The target is the Hpt domain-containing protein from Nitratireductor.

Target sequence: MSETIERRLFDLIQLERQTLGDKMLEREVLQLFLQQISDIQTGIAAADDRVRREMAHALAGSARALGAHALADAAARIETGRQEAADLEALIEAARQTRHLVEMRAASS

Starting binder sequence: SRAYRELLRLFSRISSEIKERGDPAGLARFIILARLFIGGYKIVRIRRRGGSDATEELAKAFIEELKRFLERLKA

Predicted starting complex, target first:
């Protein structure tokens, strides 16, 4: 996977800036983020249109702050778009890929 | 809900205290941690339509953490 694609999935430079290099803080925010991703993965497909937009809005904010740009963009499409099946599939796939990278980062701390 | 409004009020109070102390690093640490917690709380609350005991317990637990943190800032 290219550096650009990996940075779009999980921008470690932004993560480090947001957590000020504080490994304990990083671990705490990554655990909270993993819980959010899990809640989205288990709940967003069954939710109605309004609930999906609100869930996506919350996830997008967290993802953008931590440097998970691809996930943030996928969530923003659900929040503001027509919520086509392809948009939901893209969000679920971005969540899977992002979760993997976040778990690897949390394990290396 | 009442717990959610108290959560937001405490967030505002703590942010103000840190800013008044001139601790921008501490403010940044608090903001990112609180953003992640509040985001997760919203997702759970929205799924449960705001009335579940689990949502209230989560809010109360975070409120207690924020109160302890605020007391440490004032010490």
């Amino acid at each position: 996977m290219s550096e650009t694609i990996e940075r779009r999935l999980f921008d470690l430079i932004q993560l480090e800036r947001q957590t000020l290099g504080d490994k304990m803080l990083e671990r705490e925010v990554l655990q909270l983020f993993l819980q959010q991703i899990s809640d989205i993965q288990t709940g967003i497909a069954a939710a109605d249109d309004r609930v999906r937009r609100e869930m996506a809005h919350a996830l997008a904010g967290s993802a953008r702050a931590l440097g998970a740009h691809a996930l943030a963009d996928a969530a923003a499409r659900i929040e503001t778009g027509r919520q086509e099946a392809a948009d939901l599939e893209a969000l679920i796939e971005a969540a899977r890929q992002t979760r993997h990278l976040v778990e690897m980062r949390a394990a290396s701390s | 809900s009442r717990a959610y409004r108290e959560l937001l009020r405490l967030f505002s109070r703590i942010s103000s205290e840190i800013k008044e102390r001139g601790d921008p690093a501490g403010l940044a640490r608090f903001i990112i941690l609180a953003r992640l917690f509040i985001g997760g709380y919203k997702i759970v609350r929205i799924r449960r339509r705001g009335g579940s005991d689990a949502t209230e317990e989560l809010a109360k637990a975070f409120i207690e953490e924020l109160k302890r943190f605020l007391e440490r800032l004032k010490a």

Everything that follows is computed, not measured: a model predicted each structure, and each effect on binding was judged from how that model rated the interface.

The first trial carried two mutations in the binder's second helix, Leu33 to Tyr and Arg35 to Ile. Leu33 lightly touched the target's Leu25, Glu28, Val29 and Leu32, while Arg35 brushed the target's Gly61, Ser62 and Ala65. Computed binding went down sharply, so the starting sequence remained the working design. The model could not settle on a placement for the variant, which leaves no new contacts to read. One possible reason is that Tyr was too large and too polar for a spot lined mostly by nonpolar side chains, but the two mutations were not separated.

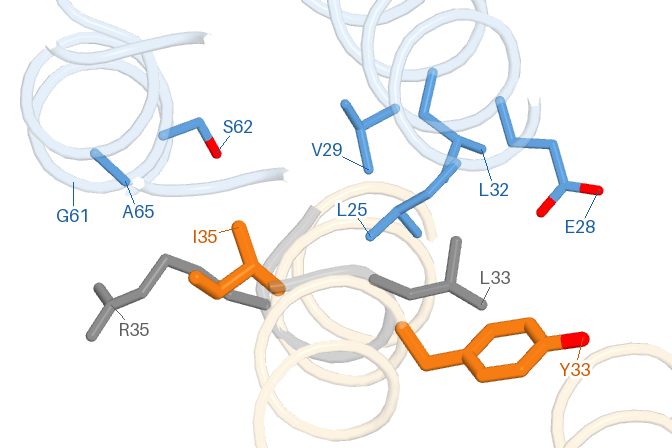
The binder's Leu33 to Tyr and Arg35 to Ile, old side chains in gray and new ones in orange, laid onto the earlier design's pose beside the target's Leu25, Val29, Leu32 and Ser62 in blue. In every panel, a dashed line is a polar contact in that particular model; some don't hold up in repeat predictions, and the text doesn't count them.

The second trial combined four mutations: Arg35 to Gly, Leu36 to Met, Gly39 to Asp and, in the third helix, Ile63 to Val. In the working design, Leu36 packed against the target's Leu32, Phe33 and Leu66, and its backbone hydrogen-bonded to the target's Gln36. Arg35 and Gly39 made only light contacts, and Ile63 had no steady one. The variant scored far below the working design, which stayed as it was. Again the complex was not placed with confidence. Losing the long, charged Arg35 side chain may have contributed, though four changes at once hide the cause.

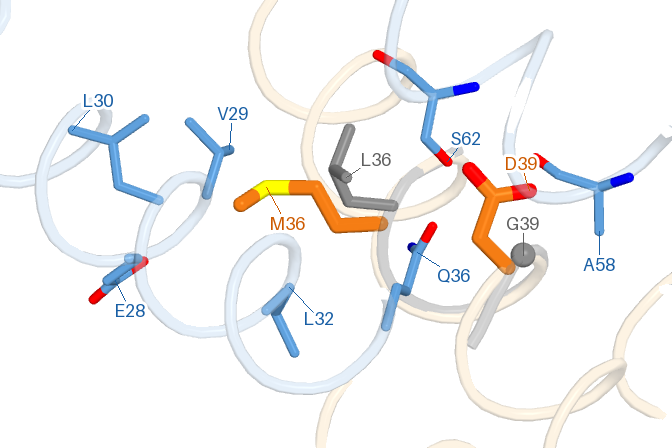
The binder's Leu36 to Met and Gly39 to Asp, laid onto the earlier design's pose, near the target's Val29, Leu32, Gln36, Ala58 and Ser62.

Trial three paired Arg21 to Lys, in the first helix, with Arg47 to Ala, near the end of the second. Arg21 had no steady contact with the target. Arg47 formed a salt bridge with the target's Asp39 and a hydrogen bond to its Thr42. The predicted effect was strongly negative, and neither mutation was kept. No reliable pose came back. Alanine has no charge to offer Asp39, so the change at 47 is the likelier culprit, although this pair cannot prove it.

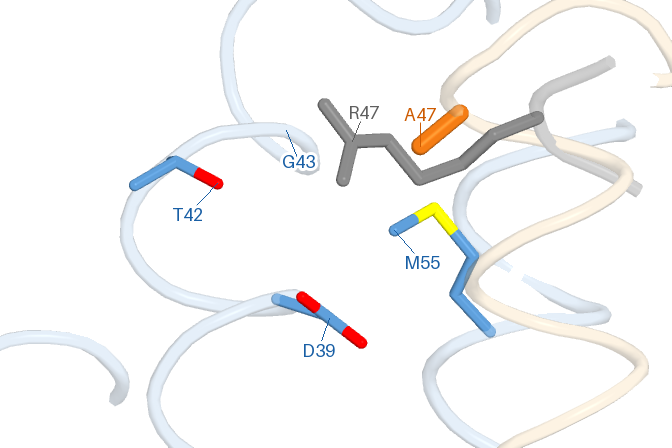
The binder's Arg47 to Ala, with the target's Asp39, Thr42, Gly43 and Met55.

The fourth trial made a single mutation, Gly40 to Pro, in the middle of the second helix. Gly40 lay close to the target's Gln36 but touched it only lightly. Computed binding dropped a long way, and the glycine stayed. The model lost its grip on the complex here too. Proline tends to disrupt the middle of a helix, and this helix carried most of the interface, so a damaged helix is a reasonable inference.

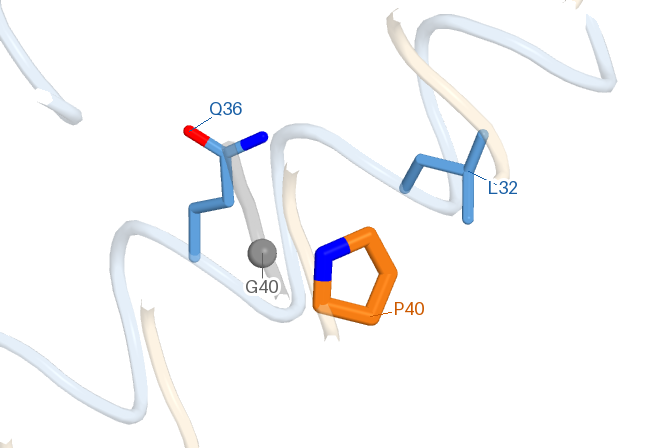
The binder's Gly40 to Pro, laid onto the earlier design's pose, with the target's Leu32 and Gln36.

Trial five changed Arg48 to His, close to the end of the same helix. Arg48 had no steady contact with the target. This variant scored above the working design and replaced it, so His48 was carried forward. The new histidine did not touch the target steadily either, and the listed contacts offer no explanation for the gain.

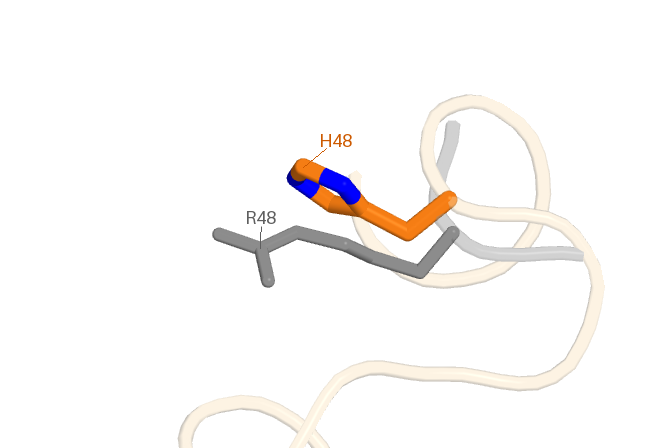
The binder's Arg48 to His, with no target residue close enough to be drawn.

Trial six took Ala25, at the start of the second helix, to Met. The alanine only grazed the target's Leu20. Computed binding went down, and Ala25 was retained. Yet Met25 packed properly against Leu20, and the binder's Arg47 gained a hydrogen bond to the backbone of the target's Thr42. More contact came with a poorer score, and nothing in the contacts says why.

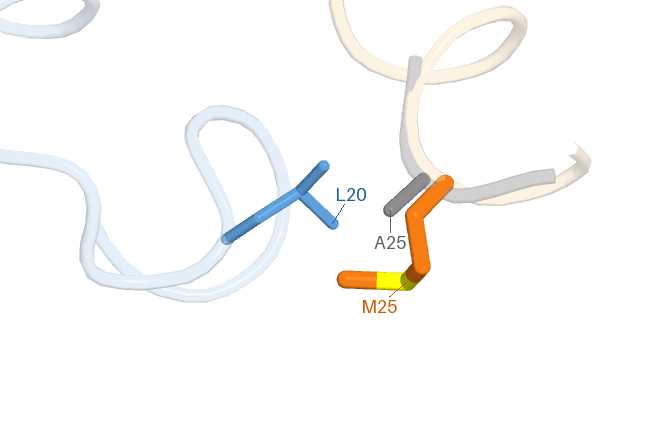
The binder's Ala25 to Met, next to the target's Leu20.

The seventh trial returned to that end of the helix with Ala25 to Asp and Arg29 to Gln. Ala25 still sat lightly against the target's Leu20. Arg29 packed on the target's Leu25 and formed a salt bridge with its Asp22. The predicted effect was negative, and large; both original residues stayed. The variant had no trustworthy pose. A plausible reading is electrostatic: Gln gave up the positive charge that had faced Asp22, while Asp added a negative one nearby. The two effects remain tangled.

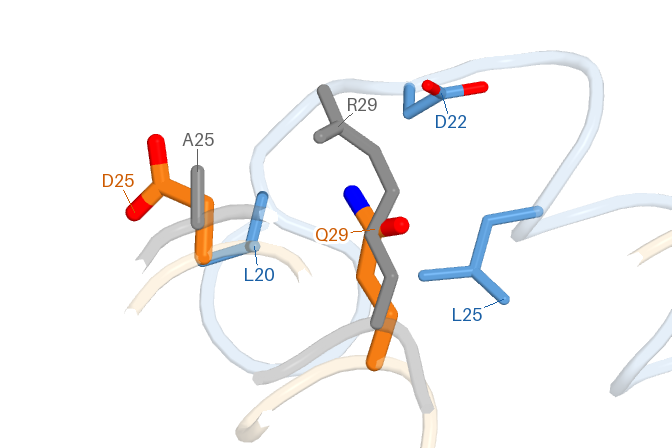
The binder's Arg29 to Gln and Ala25 to Asp, near the target's Leu20, Asp22 and Leu25.

Trial eight brought four mutations together: Ala28 to Gly, Arg35 to Val, Phe37 to Tyr, and Arg49 to Ile in the loop after the second helix. Ala28 packed on the target's Leu20, Arg35 skimmed its Ser62 and Ala65, and Phe37 lightly touched its Leu32. Arg49 formed a salt bridge with the target's Asp48, though the target's Arg50, of like charge, was also close. The variant fell far below the working design, which did not change. With no dependable placement, its contacts could not be compared. Removing two positive charges may have hurt, but no single mutation can be blamed.

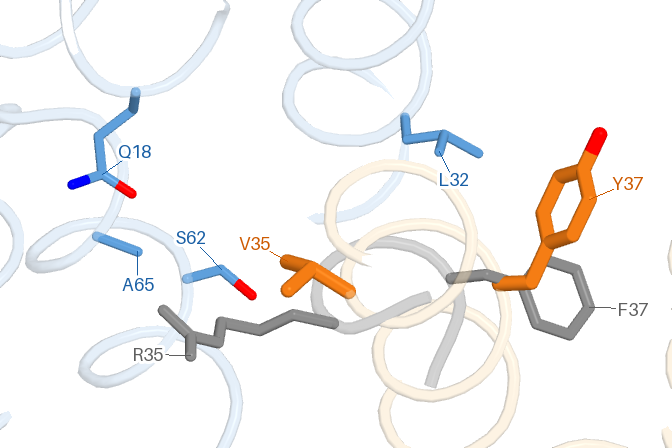
The binder's Arg35 to Val and Phe37 to Tyr, laid onto the earlier design's pose, with the target's Gln18, Leu32, Ser62 and Ala65.

For trial nine, the mutations were Leu36 to Phe and Ile43 to Val. Leu36 still packed on the target's Leu32, Phe33 and Leu66, with its backbone bonded to Gln36. Ile43, about two turns further along, packed on the target's Gln36, Ile40, Ala58 and Leu59. Computed binding fell heavily, and both residues were kept. Once more the model gave no firm pose. Phe may have been too bulky for Leu36's place, and Val shorter than Ile43's surroundings favored; the trial cannot tell these apart.

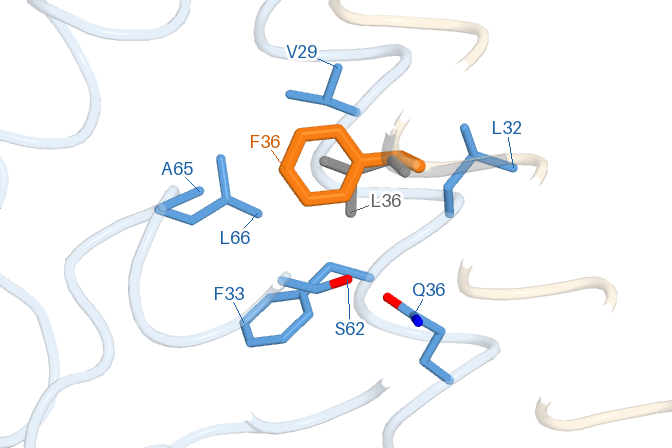
The binder's Leu36 to Phe, among the target's Val29, Leu32, Phe33, Gln36 and Leu66.

Trial ten altered two neighbors, Ile32 to Val and Leu33 to Phe. Ile32 packed on the target's Leu25, Val29 and Leu66; Leu33 packed on Leu25 and Val29. The pair scored below the working design and was dropped. Val32 kept only Leu25, and Phe33 moved over to Leu32. Nearby, Leu36 exchanged Phe33 of the target for Val29 and Ser62, while the Ala28 packing and the Arg49 salt bridge disappeared. The smaller Val probably covered less nonpolar surface, though Phe33 may share the responsibility.

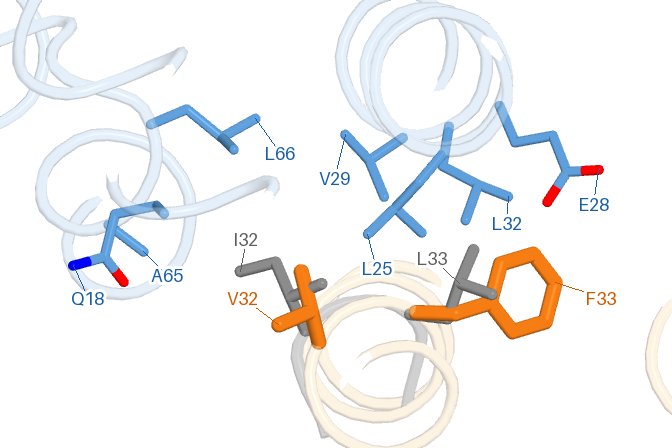
The binder's Ile32 to Val and Leu33 to Phe, with the target's Leu25, Val29, Leu32 and Leu66.

Trial eleven was Ile46 to Leu, near the end of the second helix, where Ile46 packed on the target's Val51 and Glu54. Computed binding went up, and Leu46 joined the working design. The leucine held both contacts and added the target's Met55. Leu and Ile are the same size, so the differently branched shape may simply have suited this nonpolar patch better. Elsewhere, Leu36 gained Val29, while Ala28 lost Leu20 and Arg47 shifted its packing from Thr42 and Gly43 to Asp39.

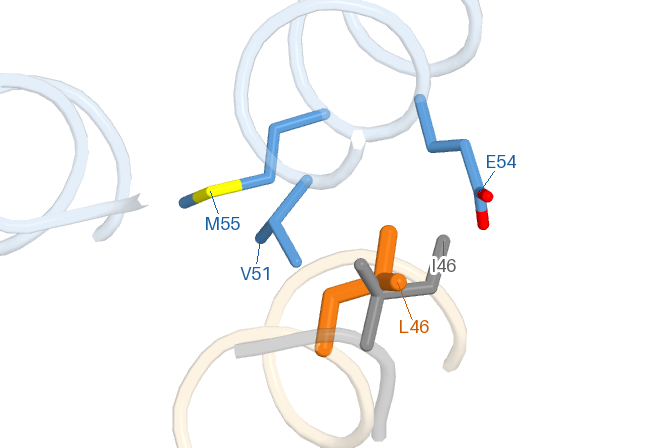
The binder's Ile46 to Leu, with the target's Val51, Glu54 and Met55.

Trial twelve combined Val44 to Ala, in the second helix, with Ala59 to Thr, in the third. Val44 lightly touched the target's Asp39, and Ala59 had no steady contact. The predicted effect was positive, and large, so both mutations were carried forward. Neither new residue explains it: Ala44 still only brushed Asp39, and Thr59 touched nothing steadily. Around them, Ala28 regained Leu20, Leu33 picked up Leu25 and Ile43 picked up Met55, while Leu36 lost Val29 and Arg47 lost its salt bridge. Which mutation mattered is unknown.

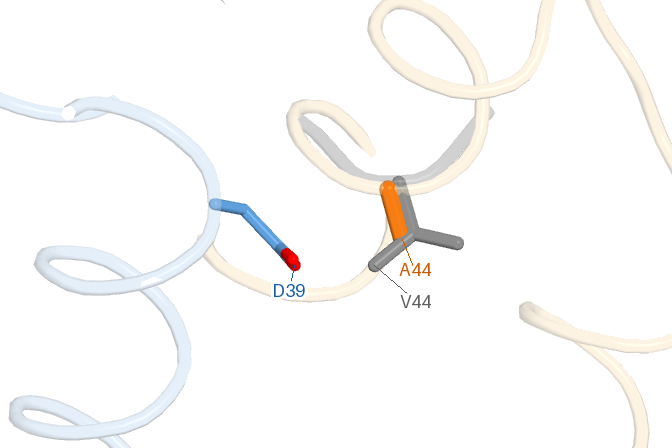
The binder's Val44 to Ala, close to the target's Asp39.

Trial thirteen tested Phe37 to Tyr on its own. Phe37 lay lightly against the target's Leu32. The variant scored far below the working design, and Phe37 stayed. This time there was a pose to inspect. Tyr37 actually packed more fully on Leu32, and Arg47 recovered its salt bridge with the target's Asp39, but Leu33 lost Leu25 and Arg72 lost Met24. The hydroxyl that Tyr adds may be unwelcome beside a nonpolar leucine.

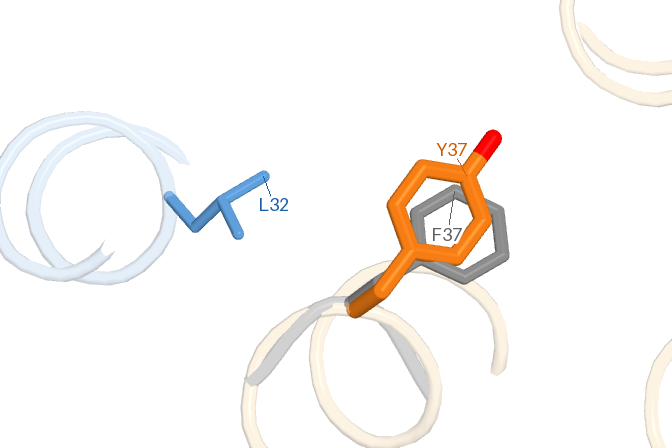
The binder's Phe37 to Tyr, against the target's Leu32.

Trial fourteen isolated Gly39 to Asp. Gly39 made light contact with the target's Gln36, Ala58 and Ser62. Computed binding was essentially level, and the working design kept its glycine. Asp39 of the binder packed on Ala58 and hydrogen-bonded to both the side chain and the backbone of Ser62. A polar side chain suits a serine, but any benefit may have been offset by the cost of burying a charge.

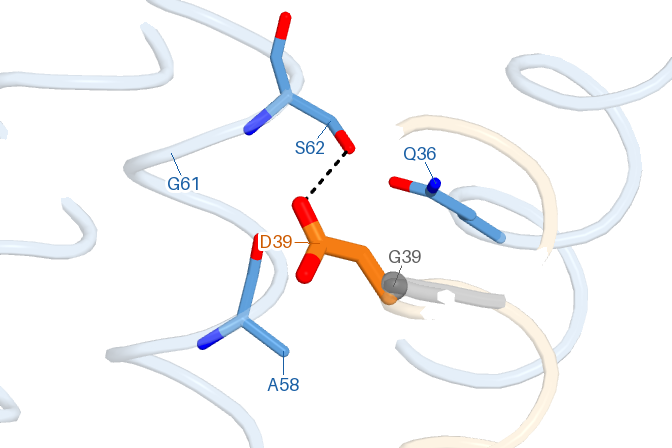
The binder's Gly39 to Asp, with the target's Gln36, Ala58, Gly61 and Ser62.

Trial fifteen made four mutations: Ile32 to Leu, Gly39 to Asp, Gly40 to Ala and, in the third helix, Glu65 to Lys. Ile32 packed on the target's Leu25, Val29 and Leu66. Gly39 and Gly40 touched their neighbors lightly, and Glu65 sat near the target's Glu28, a like charge. The combination scored above the working design, and all four were carried forward. Leu32 now packed on the target's Gln18, Thr19 and Val29; Asp39 bonded to Ser62; Ala40 packed on Gln36. Lys65 formed a salt bridge with Glu28, packed on it and Leu32, and hydrogen-bonded to Gln31. Swapping a repelling charge for an attracting one is the clearest likely help, but the gain belongs to the set.

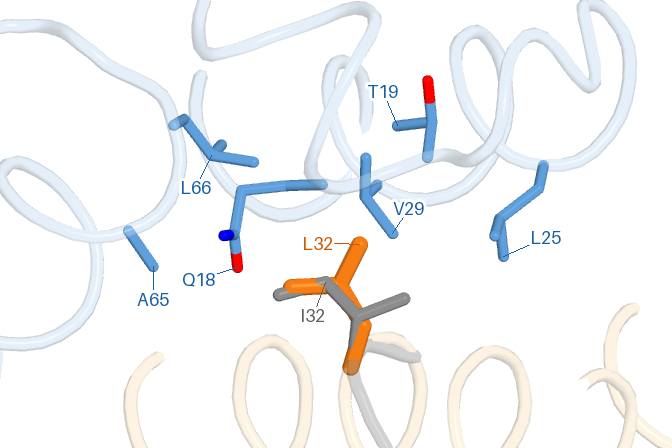
The binder's Ile32 to Leu, with the target's Gln18, Thr19, Leu25, Val29 and Leu66.

In trial sixteen, Phe37 went to Ser and Arg47 to Ala. Phe37 packed on the target's Leu32; Arg47 packed on Asp39, Thr42 and Gly43 and hydrogen-bonded to Thr42. Computed binding went down by a large margin, and both residues stayed. Ser37 hardly reached Leu32, and Ala47 kept only its packing on Asp39. Small side chains probably left too much uncovered, though the share of each is unresolved.

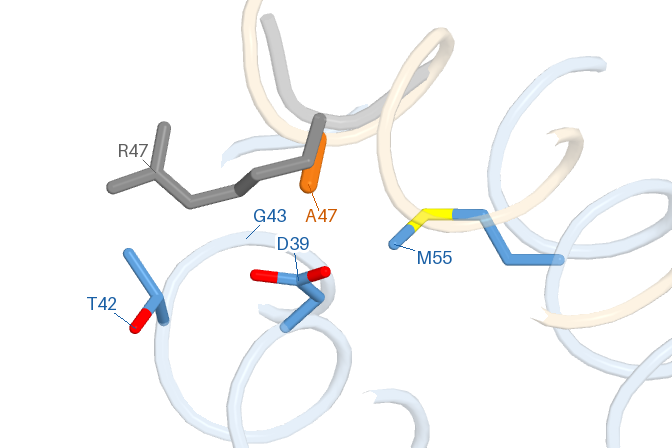
The binder's Arg47 to Ala, with the target's Asp39, Thr42, Gly43 and Met55.

Trial seventeen was a lone mutation, Leu32 to Met. Leu32 packed on the target's Gln18, Thr19 and Val29. The predicted effect was strongly negative, and Leu32 was retained. Met32 held on to Gln18 alone. Met is nonpolar too, so polarity is not the issue; its more flexible chain may have been a poorer fit.

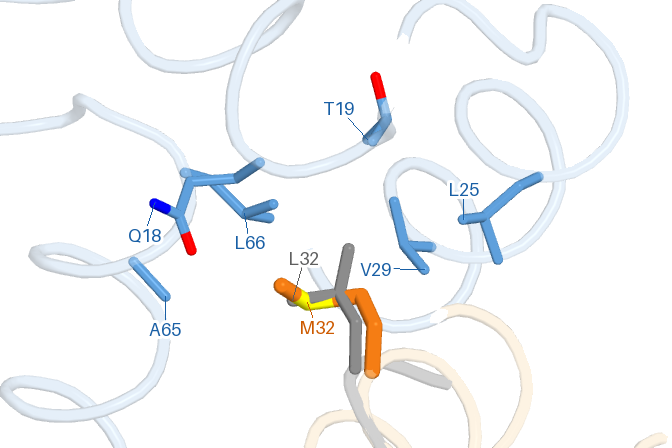
The binder's Leu32 to Met, with the target's Gln18, Thr19, Leu25, Val29 and Leu66.

Trial eighteen changed the binder's Asp39 to Asn. Asp39 packed on the target's Ala58 and hydrogen-bonded to its Ser62. The score barely moved, and Asp39 stayed. Asn39 kept both contacts and added a hydrogen bond to the backbone of Ala58. Both side chains are polar and alike in size, so the charge itself seems to matter little here.

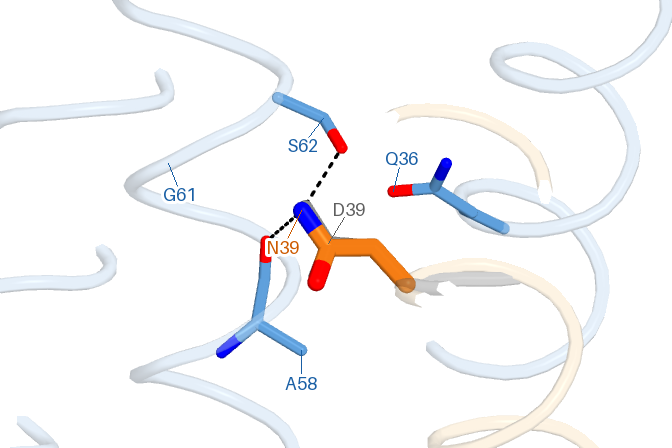
The binder's Asp39 to Asn, with the target's Gln36, Ala58, Gly61 and Ser62.

The best design overall was the one from trial fifteen, with a computed score far above the start. It carries Leu32, Asp39, Ala40, Ala44, Leu46, His48, Thr59 and Lys65.

Final binder sequence: SRAYRELLRLFSRISSEIKERGDPAGLARFILLARLFIDAYKIARLRHRGGSDATEELTKAFIEKLKRFLERLKA

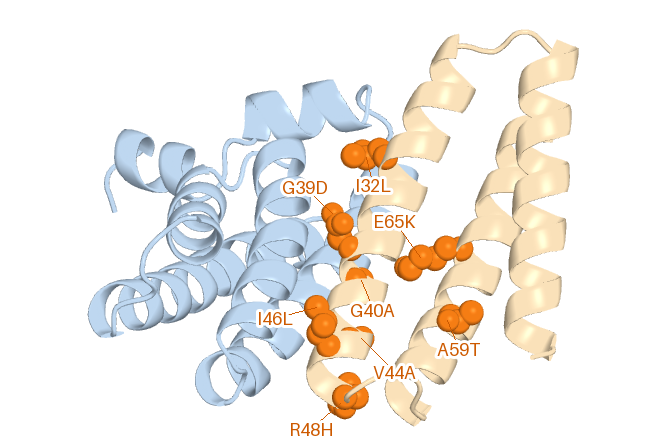
The whole final complex, with the target in pale blue, the binder in pale orange, and the side chains that differ from the start as orange spheres.

So what does this target want from a binder? The predictions favor a second helix with a nonpolar face. Leu36 and Ile43 carry much of the packing, and every variant that altered either fell far behind, though always in company. Leu is favored at 46 over Ile, and at 32 over Met. Phe37 should stay aromatic without a hydroxyl: Tyr alone cost a great deal. Leu33 is best left alone, since both larger aromatic replacements came with losses, again alongside other changes.

Around that face, the predictions favor positive charge opposite the target's acids: Arg29 and Arg72 toward Asp22, Lys65 and Arg68 toward Glu28. Arg68 and Arg72 were never varied, so their value is inferred from contacts. Arg47 and Arg35 also look worth keeping, though they were replaced only in combinations.

Position 39 accepts Gly, Asp or Asn about equally. Position 40 tolerates a small residue but not Pro. Position 25 favors small Ala, and extra contact from Met did not help. His48, and the pair Ala44 and Thr59, came with gains that the contacts leave unexplained, a reminder that counting contacts is not enough to predict a score.